Target, the anti-CBASS protein Acb1 of Yersinia phage phiR1-RT: MLTFDEAAEGLYVAAKYSELTLDAIEMLQRELKVPNPVPREKIHSTICYSRVMVPYSVASGSFEVATSGHLEVWNHGSSPLLVLVLDSDYLRCRHQYARAIGATHDFQDYTPHITLSYNVGVLKYPKEKYPIRVVLDREYKEPLKLDWADDLK

Starting minibinder, 91 residues: PPYRARSFDGERPFDEADALVAYAGERPSDHVLVQPSPRSPHVSHSVAIRRDGDRFRVLFKSSTGDPESDISTRRTLSADELEALLEELAR

Folding the sequences together gives this model.
Amino acid sequence: MLTFDEAAEGLYVAAKYSELTLDAIEMLQRELKVPNPVPREKIHSTICYSRVMVPYSVASGSFEVATSGHLEVWNHGSSPLLVLVLDSDYLRCRHQYARAIGATHDFQDYTPHITLSYNVGVLKYPKEKYPIRVVLDREYKEPLKLDWADDLK
Amino acid sequence: PPYRARSFDGERPFDEADALVAYAGERPSDHVLVQPSPRSPHVSHSVAIRRDGDRFRVLFKSSTGDPESDISTRRTLSADELEALLEELAR
């Protein structure tokens, strides 16, 4: 049983942002009257959602992540997500670092983003490029539990 | 190929759901990653499959790459039902 039960942990890595960035994100959520807004403490961006564990070294520091992005709605079951897609060289480089050391990625492309709501419903929002300064506070990592196979034993 | 089945000794692609179901009937598949479609380009689907007699115990997960958005569902399916699920996920 070497494949599923013993190796059922992957890697999750995310960026967490400065207080000023979080202020800007909360202001955006408020100005758009975003339904079910993601709470301040849960604002993040995925760098790596990998189905295998790799020895990723997290970074910290006030690095510029992005100076602009744009809003999109992503449909997921009956719960449409509102996301701010970031124009981010930083996140793309960190994602590429994870890939270079063997991390997997479920999609062909990596789309760096901040989720503003996990259930936005119907919302009118601007489609054009949105200037916003996004500054890193730290990355964090944790095991990604893939042990859904435990429920099938 | 729309399906990739992963085991401890690597990945094996499948073009057709019925071939994948036949494969899963001979051994457990930890992880079938269904290629995202144009209709759901930001959602991945994974399926853990174990045979249980003439049926299959299945844990289905869909994800946007953020654990806070993961949705998991457990089912026991016939081979025909599992084939239909896999075909629907690949649309």

The target's site combines aromatic side chains, including Y49, Y118 and W148, with the charges of K42, R51 and D151. Every structure and outcome here is computed, so treat each as a plausible estimate that nobody has measured. Each variant mutates the parent, the best binder so far.

## Positions 30 and 70

Would a variant with D to F at position 30 and D to W at position 70 outbind the parent? Probably not; it is predicted to fall far short.

Loop residue 30 loses its packing against target F4. W70, also in a loop, keeps the hydrogen bond to target Y49 and reaches target L144 and W148, so added contact need not mean improvement.

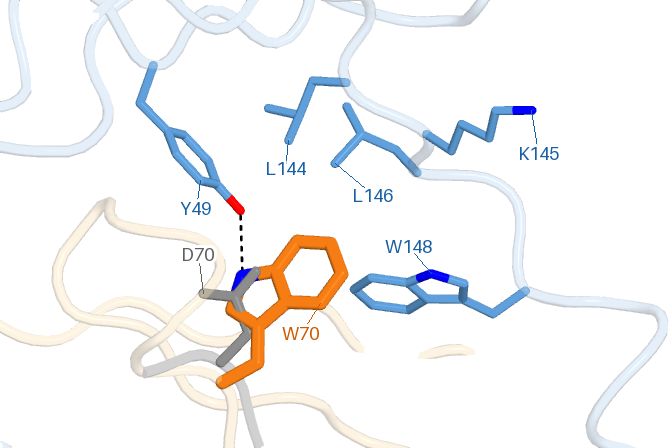
D to W at position 70 near target Y49, L144 and W148, with the old side chain gray, the new orange and target residues blue. Here and below, any dashes link polar atoms that lie close in one sampled model; the discussion ignores those that don't recur across predictions.

## Positions 8, 44, 46 and 72

Do F to P at position 8, S to V at 44, S to D at 46 and S to F at 72 improve, impair or maintain binding? They are predicted to improve it, and this variant becomes the parent.

On the strands, D46 turns a hydrogen bond with target R51 into a salt bridge, and both D46 and F72 gain packing against target W148. V44 still touches target D106 and F107 but loses its hydrogen bond, while loop residue 8 releases target L2 and T3. Charge pairing and aromatic packing plausibly help, though no mutation is isolated.

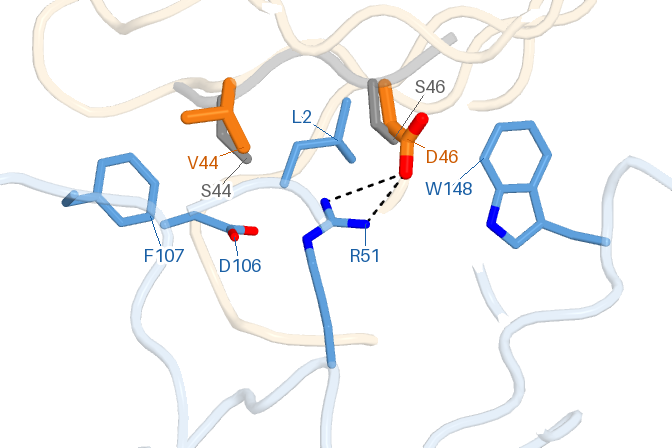
S to V at position 44 and S to D at 46, near target R51, D106 and F107.

## Positions 42, 44, 50 and 61

Is binding worse or better with H to M at position 42, V to Y at 44, R to E at 50 and K to V at 61? Far worse, as modelled.

Loop residue 42 and strand residue 61 lose hydrogen bonds to target W74 and Y49, respectively. Y44's new hydrogen bond to target D106 and E50's salt bridge with target K153 apparently cannot compensate.

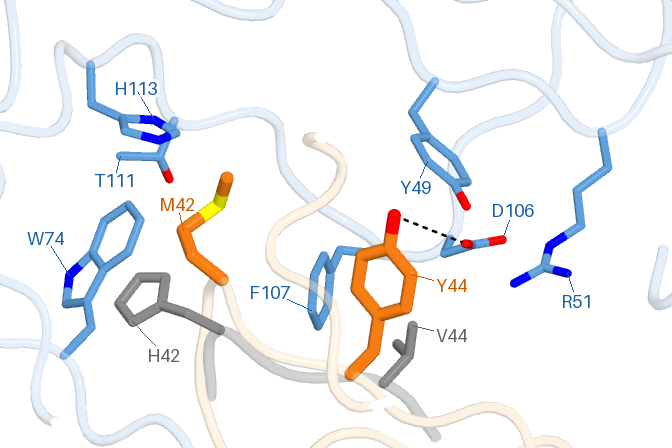
H to M at position 42 and V to Y at 44, near target W74, D106 and F107.

## Position 57

True or false: R to H at position 57 weakens binding? False; predicted binding strengthens slightly, and H57 is carried forward.

This shorter strand residue loses arginine's hydrogen bond to the backbone of target L152 and now only grazes that residue. The contacts do not explain the gain.

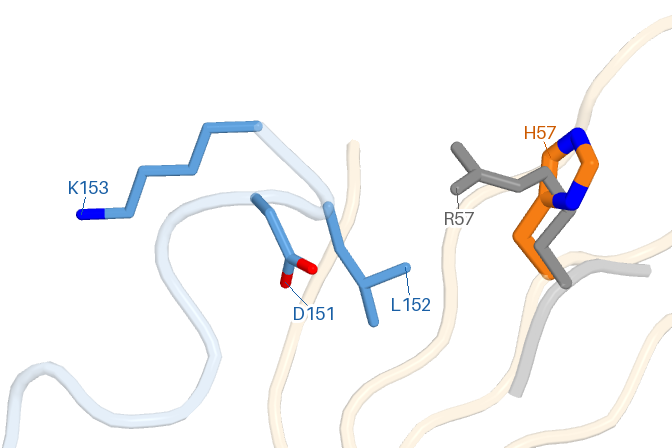
R to H at position 57, near target L152.

## Positions 33, 48, 61 and 67

Do L to E at position 33, A to M at 48, K to V at 61 and P to Q at 67 make a better or worse binder? A far worse one, by prediction.

The binder can no longer be placed reliably. In the parent, strand residues A48 and K61 lie against target W148, and loop residue P67 against target Y12 and Y49. Crowding or a loosened loop might be responsible.

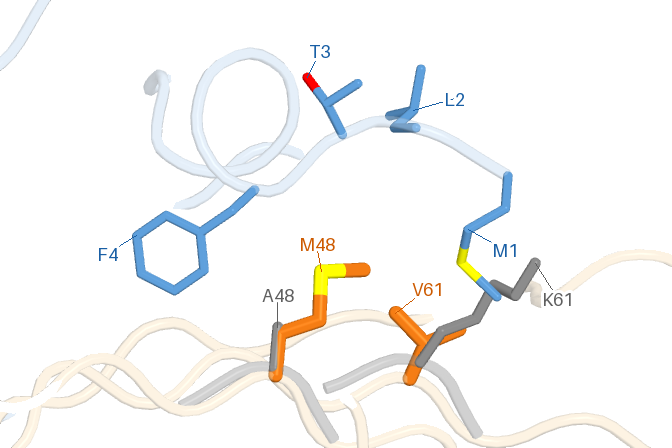
A to M at position 48 and K to V at 61, with the old binder overlaid on the new pose, near target L2 and F4.

## Position 60

Which way, if any, does F to V at position 60 move binding? Predicted binding stays about level, and the parent stands.

Either side chain on this strand only brushes target W148, suggesting that the ring contributes little to the interface.

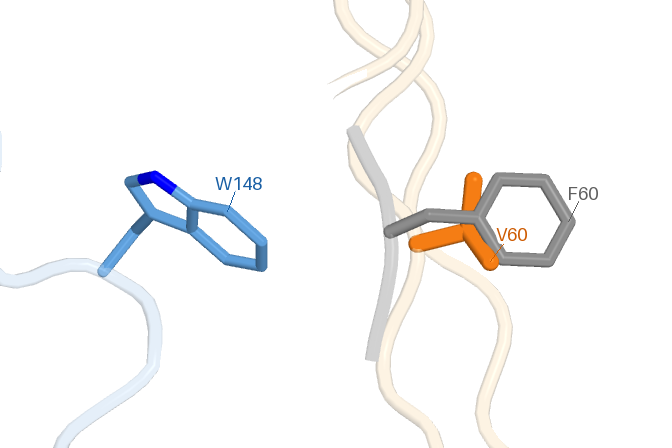
F to V at position 60, near target W148.

## Positions 61, 70, 71 and 74

Would K to R at position 61, D to V at 70, I to S at 71 and R to L at 74 beat the parent? Probably not; computed binding is far poorer.

R61 keeps the hydrogen bond to target Y49 but brings positive charge near target R51. Meanwhile, V70 loses its hydrogen bond to target Y49, S71 its packing against target H76, and L74 its salt bridge with target D151. Repulsion and lost contacts may both contribute.

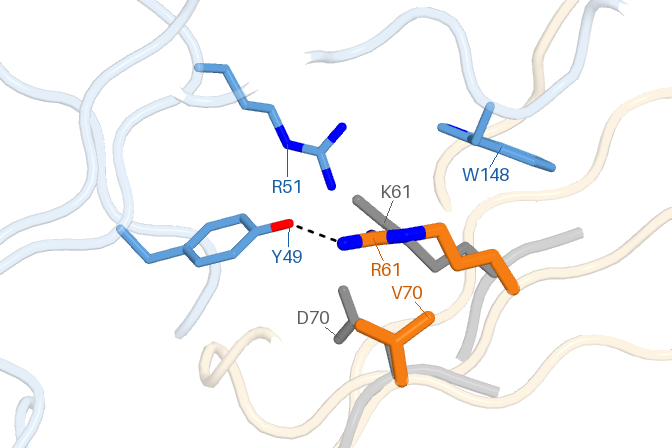
K to R at position 61 and D to V at 70, near target Y49 and R51.

## Position 29

Does S to G at position 29 improve, impair or maintain binding? It is expected to maintain it, leaving the parent in place.

Neither residue in this loop holds a lasting contact with the target.

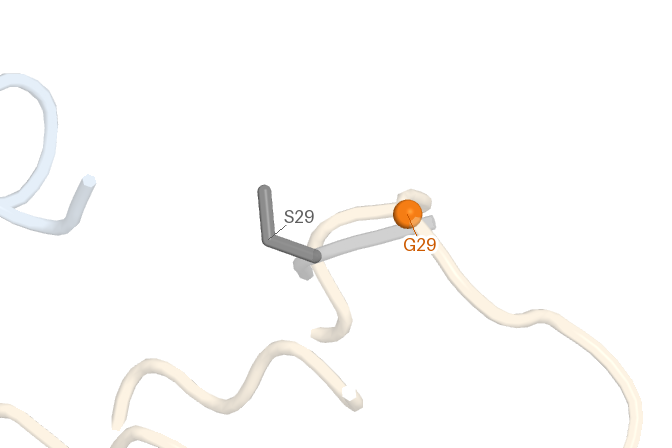
S to G at position 29, with the old binder overlaid on the new pose and no target residue close enough to draw.

## Positions 66 and 69

Is binding worse or better with D to M at position 66 and S to I at 69? The prediction is far worse.

In the parent's loop, D66 hydrogen-bonds to target H44 and Y118, and S69's backbone to target H76. The variant has no dependable bound arrangement, perhaps because larger hydrophobic side chains disrupt this polar network.

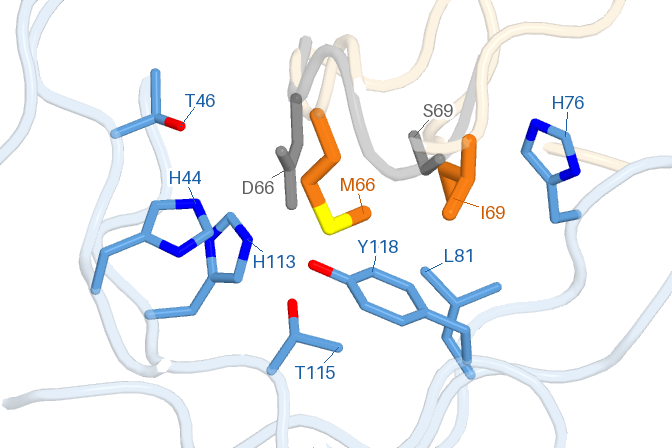
D to M at position 66 and S to I at 69, near target H44, H76 and Y118.

## Positions 46, 60, 66 and 72

True or false: D to W at position 46, F to I at 60, D to Y at 66 and F to W at 72 weaken binding? True, by a large predicted margin.

W46 gains a hydrogen bond to target D106 but forfeits the salt bridge with target R51. Y66 touches target H44 and Y118 without aspartate's hydrogen bonds. Since W72 still meets target W148 and position 60 is peripheral, the lost carboxylates are plausible causes.

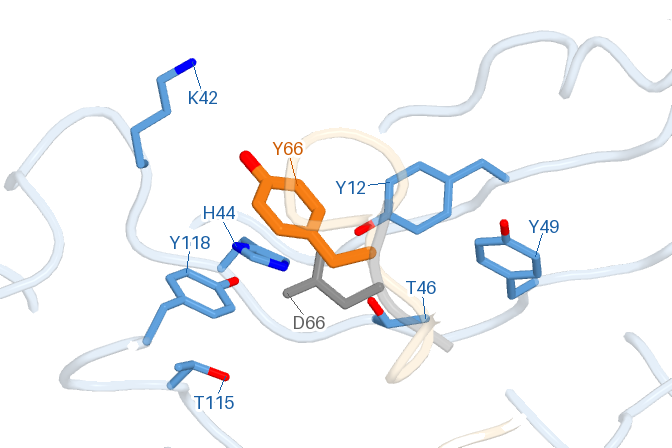
D to Y at position 66, near target Y12, H44 and Y118.

## Positions 6 and 68

Do R to W at position 6 and E to M at 68 make a better or worse binder? Neither; modelled binding is comparable, and the parent stays.

Strand residue 6 sheds a like charge near target R51 and settles against target L2 and F4. Loop residue 68 trades its salt bridge with target K42 for packing. The effects may cancel, or both may be small.

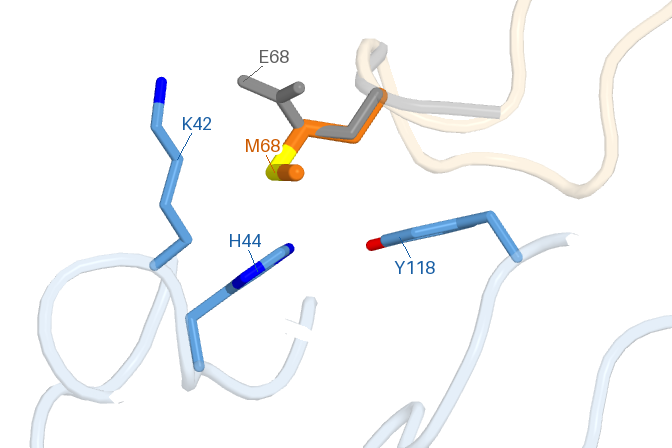
E to M at position 68, near target K42, H44 and Y118.

## Positions 29 and 59

Which way do S to G at position 29 and L to K at 59 move binding? Slightly upward in the prediction, and both enter the parent.

Like leucine, strand residue K59 lies against target W148 and L152, but it adds a salt bridge with target D151 and a hydrogen bond to target W148's backbone. G29 alone changes little, so lysine probably supplies the gain.

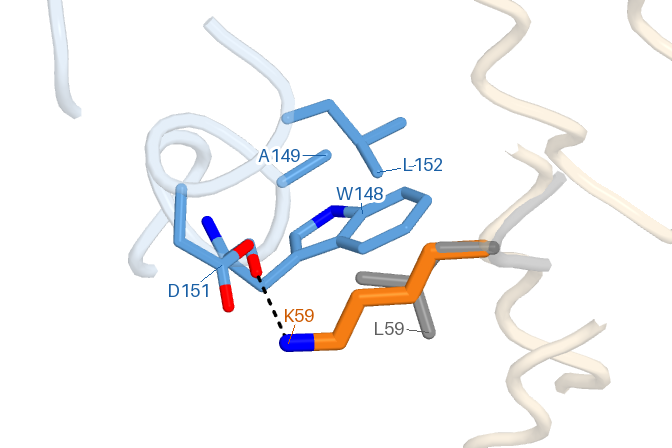
L to K at position 59, near target W148, D151 and L152.

## Positions 42, 70, 71 and 72

Would H to N at position 42, D to P at 70, I to E at 71 and F to E at 72 outbind the parent? Probably not; expected binding drops sharply.

No trustworthy complex emerges. Acids replace strand residues that rest against target H76 and W148, and proline may distort the preceding loop, but the causes cannot be separated.

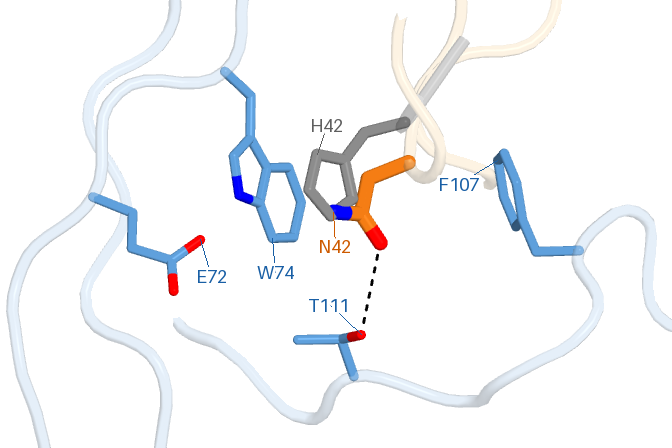
H to N at position 42, near target W74.

## Positions 7, 36, 46 and 61

Do S to W at position 7, P to I at 36, D to F at 46 and K to W at 61 improve, impair or maintain binding? They are predicted to impair it greatly.

W7 hardly reaches target F4, and loop residue 36 leaves target F107. The rings at 46 and 61 give up the salt bridge with target R51 and the hydrogen bond to target Y49, which bulk seemingly cannot replace.

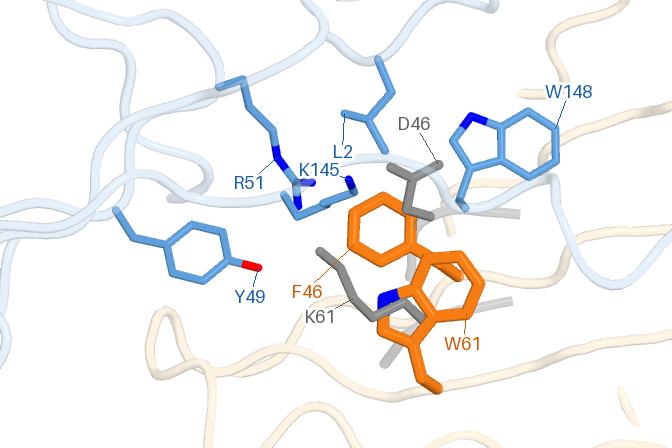
D to F at position 46 and K to W at 61, near target Y49, R51 and W148.

## Positions 31, 61, 63 and 74

Is binding worse or better with H to E at position 31, K to L at 61, S to T at 63 and R to E at 74? Much worse, as computed.

Among these strand residues, E31 leaves target W148 and approaches the like-charged target D5, while E74 cannot pair with target D151. T63 retains its hydrogen bond to target Y49, but L61 loses that bond. Mismatched charge probably contributes.

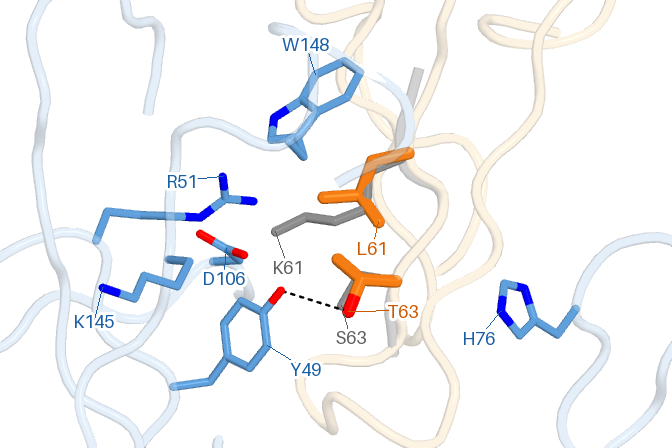
S to T at position 63 and K to L at 61, near target Y49 and W148.

## What the target wants

The best design, predicted to bind far better than the start: PPYRARSPDGERPFDEADALVAYAGERPGDHVLVQPSPRSPHVVHDVAIRRDGDRFHVKFKSSTGDPESDIFTRRTLSADELEALLEELAR

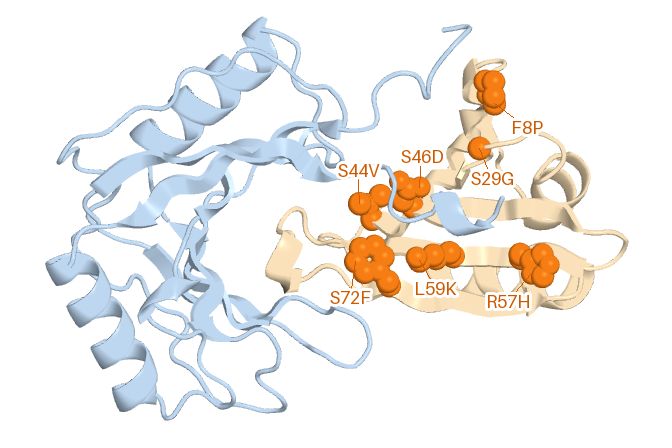
The final complex, with the target pale blue, the binder pale orange and side chains that differ from the start as orange spheres.

This binder carries P8, G29, V44, D46, H57, K59 and F72. The predictions favor complementary charges: aspartate at 46 facing target R51, and lysine at 59 and arginine at 74 facing target D151. They favor hydrophobic side chains at 71 and 72, against target H76 and W148. They also favor hydrogen bonds from K61 and D70 to target Y49, D66 to target H44 and Y118, and H42 to target W74.

Positions 29 and 60 tolerate the single mutations tried. The predictions discourage hydrophobic replacements at 46, 61 and 66, and acids at 31, 71, 72 and 74, although these lessons come from combined mutations and remain inferences for any one position.